Sequence changes in a minibinder against a KTSC domain-containing protein

The target was a KTSC domain-containing protein from a Saprospiraceae bacterium.

Target sequence: MKKKSSTTKSKNGLQLEHESSKGSCGAVFSGVKISRLRIYNDGRVFAYKFPGANQNYIGATTDANIIKALFLARDNERMVTGYTDDSCRITFLDY

Starting binder sequence: SREELVEEINKLFEKLKRLLKKGKITYKQAARMLKKMLKKVSDESLKSTMRHAFNYKFGKYKNLN

Modelled complex:
Amino acid sequence: MKKKSSTTKSKNGLQLEHESSKGSCGAVFSGVKISRLRIYNDGRVFAYKFPGANQNYIGATTDANIIKALFLARDNERMVTGYTDDSCRITFLDY
Amino acid sequence: SREELVEEINKLFEKLKRLLKKGKITYKQAARMLKKMLKKVSDESLKSTMRHAFNYKFGKYKNLN
């Protein structure tokens, strides 16, 4: 299987910004409980928080280690702390 | 409260973003404003988070002075 075009997917960047997140990215989040993780088949995972479950987007990631931490935190009902950058990427996560 | 402190830091970040982008303050001035905010934060874990987030958000301005 040739991968001559695979760089366009990784180099083009995946859309991490959610329509409801306008004006909220580039922010610290602290002590938030994950209400939902949305998984896309292109490797993106979007994270959402309580309270106000409607439109409570935290950010997104394609990083395997952060994704593992997100699922562990949600499954164990642990609060998470971290930072989403201006592109809505979760850059670090404490759980 | 922790929520109030997080809201304050995010407001500061938006102010610093605007001022740094327009060249109205230097990175050192932005860092000093963060230090002033952190004096009212007693939670060392939260301070660490705020410093780390600051570095991610504004580190690109560090050597532009």

All structures and binding outcomes described here were predicted computationally, not measured.

The first design combined R2Y, A53R and K57R. In the starting binder, which served as parent, R2 hydrogen-bonded to target S30, while A53 and K57 lay against target Y83. K57 also formed a salt bridge with target D86 and a hydrogen bond to the target G26 backbone. The changes greatly weakened predicted binding. No reliable binding mode emerged, and the loss could not be assigned to any one change.

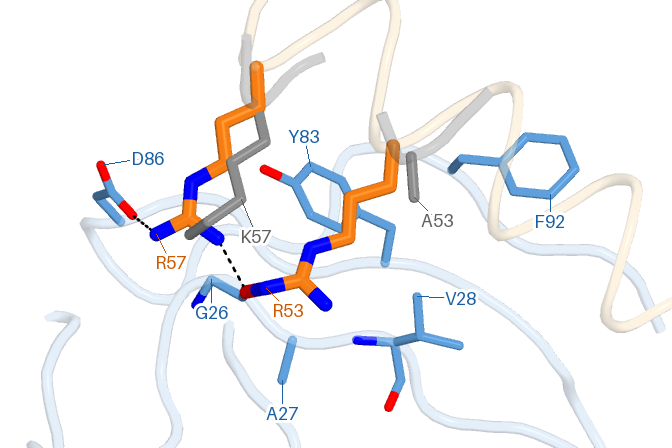
K57R and A53R near target G26, Y83 and D86, with old side chains in gray, new ones in orange and target residues in blue. In every panel, a dashed line is a polar contact in that particular model; the discussion ignores those that don't recur across predictions.

F13W enlarged a helix 1 residue that rested on target V28. Predicted affinity was far lower than the parent's. The binder could not be placed with confidence, possibly because the indole needed more room than the phenyl ring.

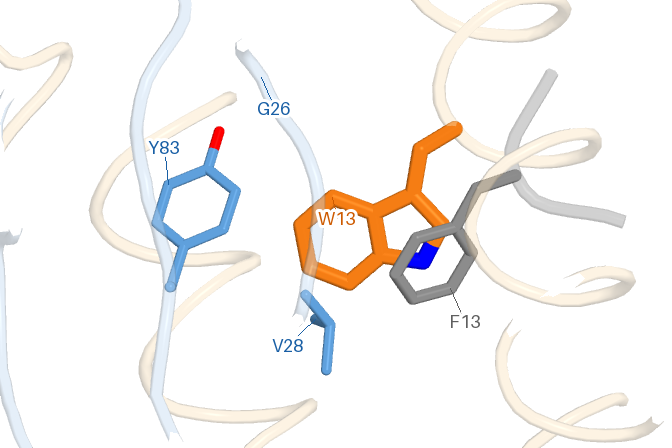
F13W beside target G26, V28 and Y83.

V6A shortened another helix 1 side chain touching target V28. Judged against the parent, the modelled hold was looser. The binder's position became uncertain, suggesting that the valine methyl groups helped to seat this helix.

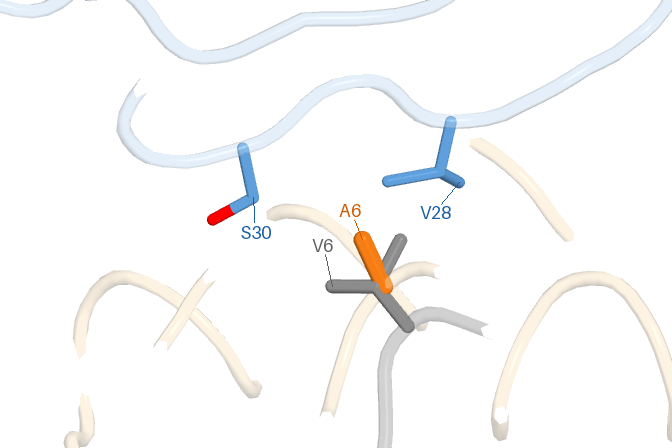
V6A beside target V28 and S30.

A53R, now alone, replaced the helix 3 alanine facing target Y83. This design was predicted to bind less tightly than the parent. R53 kept that contact and hydrogen-bonded to the target G26 backbone, and binder S45 and S48 gained contacts. However, binder N10 lost target A27 and V28, including its backbone hydrogen bond. Accommodating arginine may have shifted helix 1 away.

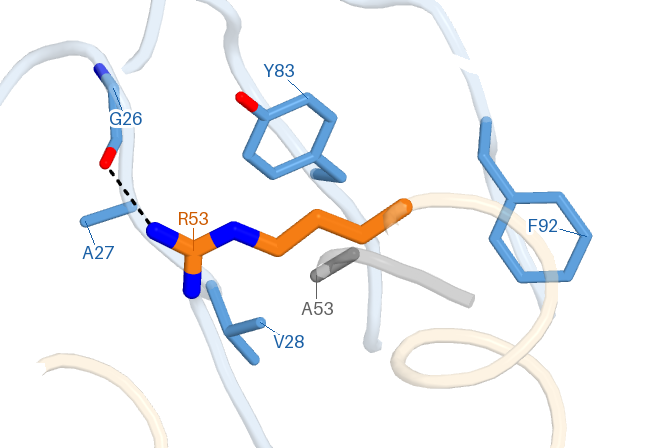
A53R among target G26, A27, V28 and Y83.

I9F altered a helix 1 residue that only grazed target V28. The modelled hold was essentially unchanged, and the parent was retained. F9 packed against target V28 and binder F13 reached target Y83, but binder N10, Y56 and K57 gave up contacts, so gains and losses may have cancelled.

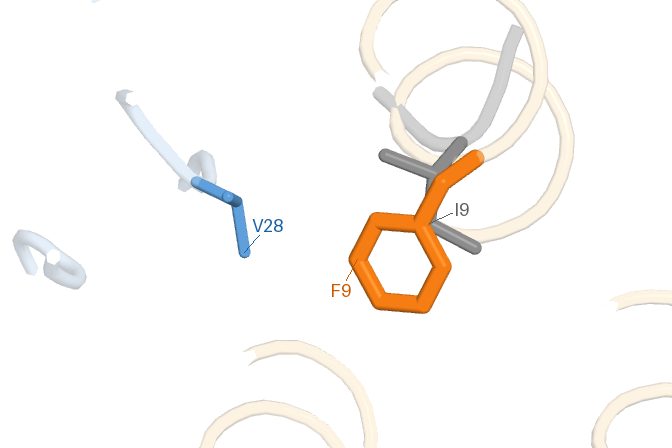
I9F beside target V28.

A53I put a branched side chain where alanine had met target Y83. After this change, the binder was expected to bind far more loosely. No dependable complex was obtained, consistent with little spare room between helix 3 and the tyrosine ring.

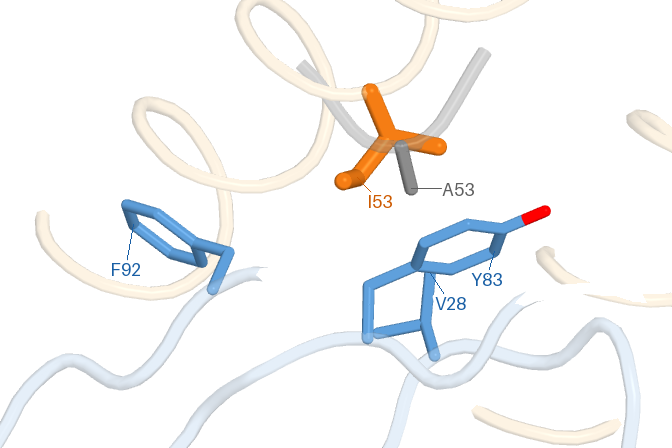
A53I near target V28, Y83 and F92.

N10K, H52R and Y56K were introduced together. N10 had touched target A27 and V28 and hydrogen-bonded to the V28 backbone; H52 had contacted target F92, and Y56 target Y83, T91 and F92. The combination weakened predicted binding. R52 and K56 kept their predecessors' partners, but K10 retained only target A27, and binder K57 lost its bond to target G26. The missing backbone hydrogen bonds offered a plausible explanation, although no change was isolated.

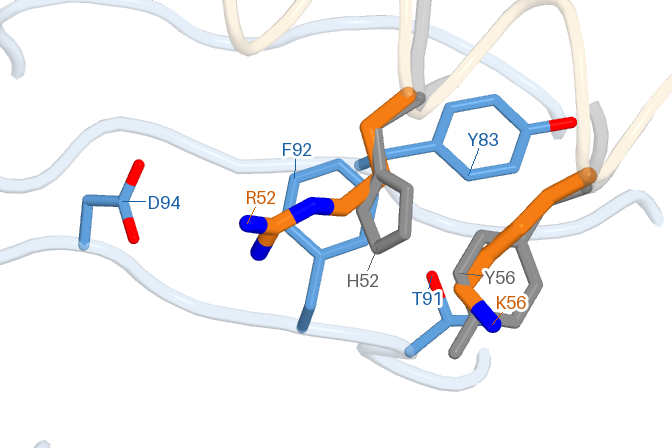
Y56K and H52R near target Y83, T91 and F92.

L38E placed an acid at a helix 2 position that had no persistent contact with the target. Predicted affinity was much higher, and this design became the parent. E38 also stayed off the interface, but binder S45 gained target D94, and binder H52 gained target Y83 and a hydrogen bond to target T91. Binder Y56 lost target F92, and binder K57 its bond to target G26. The effect was presumably indirect: glutamate in this lysine-rich helix may have altered how the helices settled, though the contacts did not establish a mechanism.

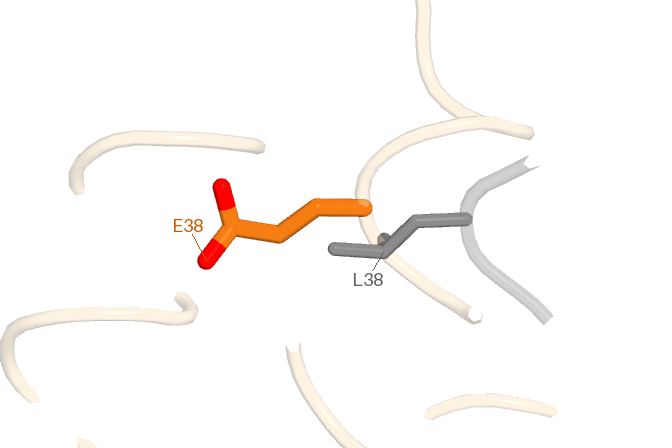
L38E, with no target residue near enough to be shown.

K17L, L46R and A53L were added to the L38E parent. K17 had formed a salt bridge with target D86, L46 had lightly brushed target V28, S30 and T81, and A53 had touched target Y83. The modelled hold was far looser than the parent's, with no well-defined placement. A lost charge pair, a partly buried arginine or crowding at position 53 could each have contributed.

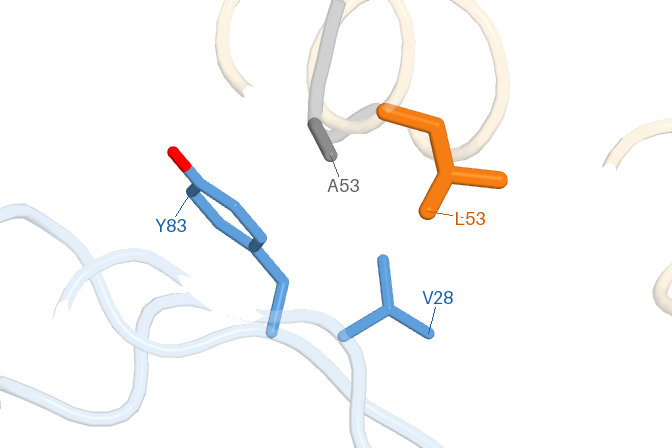
A53L beside target V28 and Y83.

The next design carried F13I, T49D and Y56F. F13 had contacted target V28, and T49 target V28, T81, G82 and F92. Y56 had lain against target Y83 and T91 and hydrogen-bonded to target D85. The design was predicted to bind much less tightly. Its binding mode was unresolved, but aspartate probably suited the largely nonpolar patch poorly, and phenylalanine lacked the hydroxyl needed for the bond to target D85.

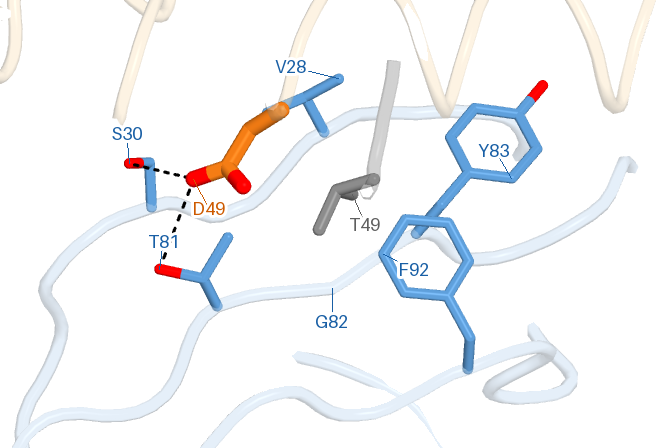
T49D among target V28, T81, G82 and F92.

N10Y, T49Q and H52V replaced three polar residues. N10 had bonded to the target V28 backbone, T49 had sat between target V28 and F92, and H52 had touched target Y83 and F92 while bonding to target T91. The computed hold was much weaker. No trustworthy arrangement was found, perhaps because hydrogen bonds from both contacting helices were disrupted at once.

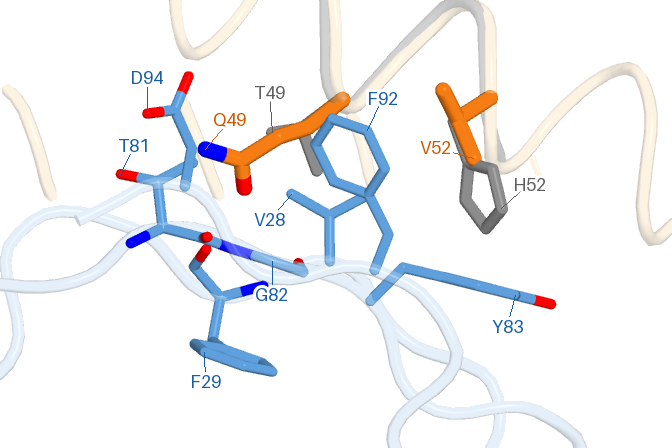
T49Q and H52V, overlaid on the parent's pose, near target V28, T81, Y83 and F92.

K57M removed the charge from a lysine that paired with target D86. The binder was expected to bind about as before, and the change was not kept. M57 packed against target Y83 instead, which may have compensated for the lost salt bridge.

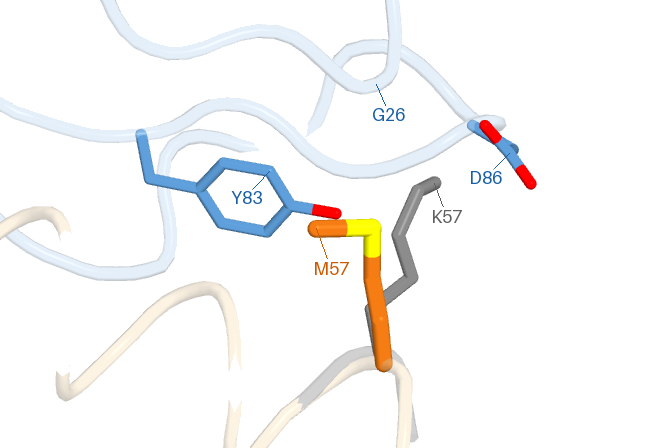
K57M near target G26, Y83 and D86.

R2E, S48P and A53I were combined next. R2 had hydrogen-bonded to target S30, S48 had made marginal contact with target F92, and A53 had faced target Y83. The changes sharply weakened predicted binding and left the binder's placement uncertain. A53I had already been unfavorable alone, and proline could also have distorted helix 3; the effect of the charge reversal could not be separated.

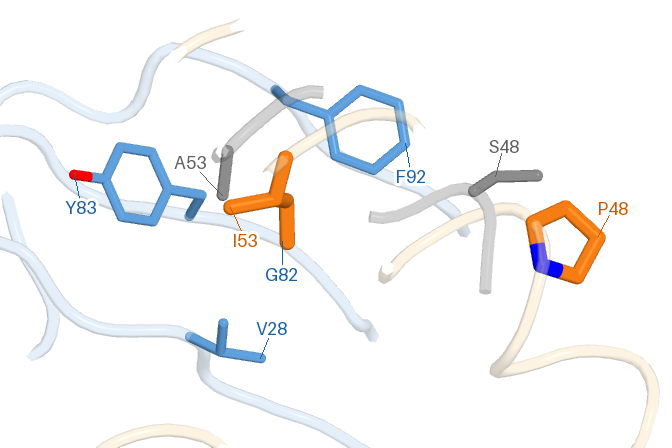
A53I and S48P near target V28, Y83 and F92.

Another design combined E7K, T49V and Y56R. E7 had no lasting target contact, T49 had touched target V28, T81, G82 and F92, and Y56 had contacted target Y83 and T91 while bonding to target D85. Predicted affinity was higher, and this design, which retained L38E, became the parent. V49 kept the threonine's contacts and added target Y83. R56 still lay along target Y83 and T91 and now formed a salt bridge with target D85, while K7 stayed off the interface. Elsewhere, binder V6 reached target S30, binder S45 reached target T81, and binder K57 regained its bond to target G26. Both nonpolar packing and charge pairing may have helped, but this design did not distinguish them.

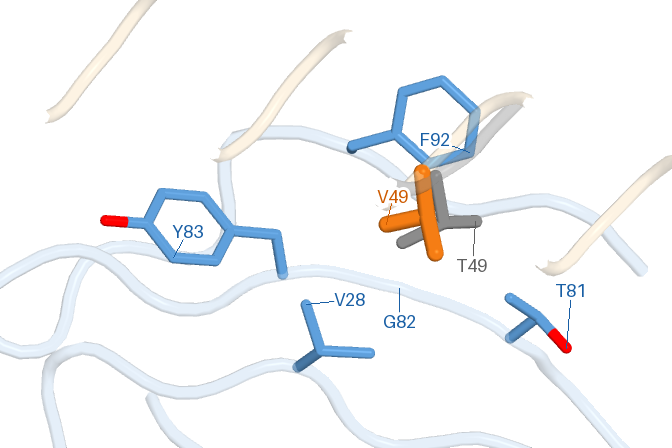
T49V among target V28, T81, G82, Y83 and F92.

N10Q, S48N and R56H were made in the new parent. N10 had touched target A27 and V28 and bonded to the V28 backbone, S48 had rested on target F92, and R56 had paired with target D85. Against this parent, the modelled hold was far looser. Q10 kept the hydrogen bond without the packing, N48 only skimmed target F92 and D94, and H56 touched target D85 without a salt bridge. Binder V49 also lost target V28, and binder K57 its bond to target G26, suggesting a poorer fit across the site.

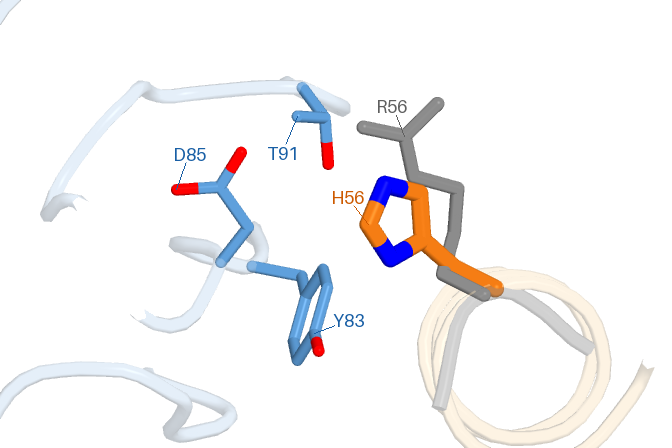
R56H beside target Y83, D85 and T91.

V6I, S45H and K57T followed. V6 had touched target S30, and S45 had contacted target T81 and hydrogen-bonded to target D94. K57 had engaged target G26, Y83 and D86. This design was predicted to bind far less tightly than the parent and gave no convincing complex. Threonine was probably too short to replace the lysine's contacts, and the larger residues at positions 6 and 45 may have added strain.

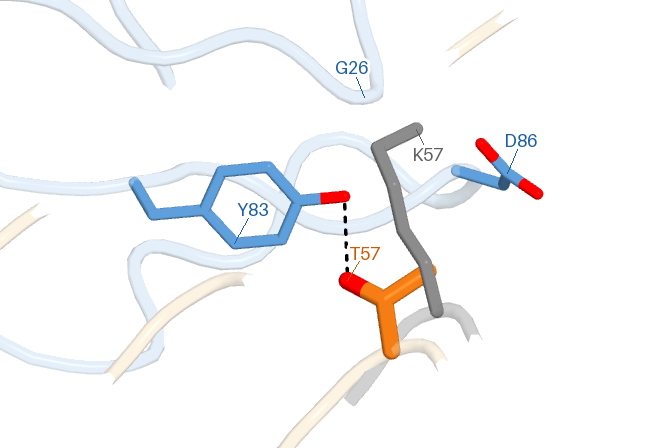
K57T near target G26, Y83 and D86.

V49M, A53I and R56K altered successive turns of helix 3. All three original residues had touched target Y83, with V49 also covering the patch around target G82 and R56 pairing with target D85. The computed hold was much weaker, and the binder had no settled position. Because A53I alone had caused a large loss in the starting binder, the result said little about the other two changes.

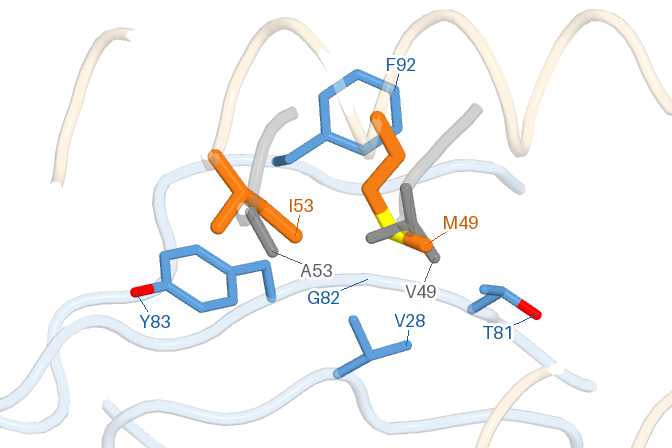
V49M and A53I near target V28, G82, Y83 and F92.

V49T restored the original threonine where valine had contacted target V28, T81, G82, Y83 and F92. After this reversal, the binder was expected to bind more loosely. Binder T49 and K57 both lacked packing against target Y83, and binder S45 no longer packed against target T81 or D94. Since valine and threonine are similar in size, the patch appeared to prefer a methyl group to a hydroxyl. This supported a contribution from T49V to the earlier gain.

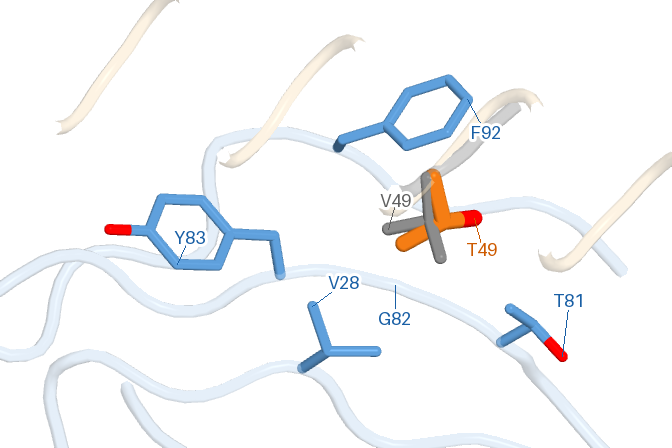
V49T among target V28, T81, G82, Y83 and F92.

R2Y, L46M and A53K were applied together. R2 had bonded to target S30, L46 had been at the edge of contact with target V28, S30 and T81, and A53 had met target Y83. The changes greatly weakened predicted binding, and no reliable contacts could be assigned. The result was consistent with crowding at position 53, although losing the arginine's hydrogen bond may also have mattered.

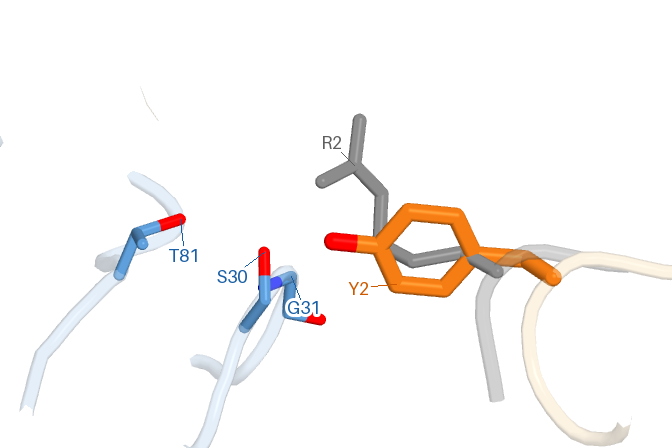
R2Y, overlaid on the parent's pose, near target S30, G31 and T81.

The best design overall carried E7K, L38E, T49V and Y56R. It was predicted to bind far better than the starting binder, and its interface was modelled with confidence.

Final binder sequence: SREELVKEINKLFEKLKRLLKKGKITYKQAARMLKKMEKKVSDESLKSVMRHAFNRKFGKYKNLN

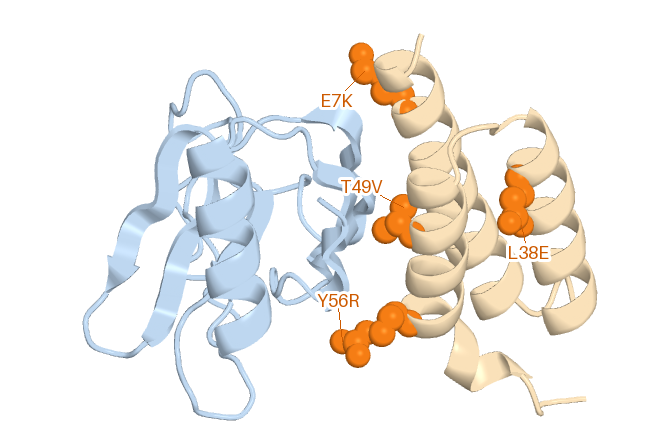
The whole final complex, with the target in pale blue, the binder in pale orange and side chains that differ from the start as orange spheres.

Taken together, the predictions favored a binder that laid helices 1 and 3 closely across the target's strands. At the center, they favored compact nonpolar side chains: valine at binder position 49, among target V28, G82, Y83 and F92, and alanine at position 53, against target Y83. On helix 1, V6 was preferred to alanine and F13 to tryptophan, while N10 supplied both packing and a hydrogen bond to the target V28 backbone. Away from the interface, glutamate was strongly preferred to leucine at position 38; the contribution of K7 remained unknown.

Around this center, the favored design offered hydrogen bonds from binder R2, S45 and H52 to target S30, D94 and T91, respectively. The long basic side chains of binder R56 and K57 lay against target Y83 and paired with target D85 and D86, although methionine served about as well at position 57 in an earlier parent. The predictions argued most consistently against enlarging A53, since every design that did so fared worse. They also disfavored threonine at position 49 and, on the weaker evidence of combined changes, other polar residues there, replacement of N10 and proline within helix 3.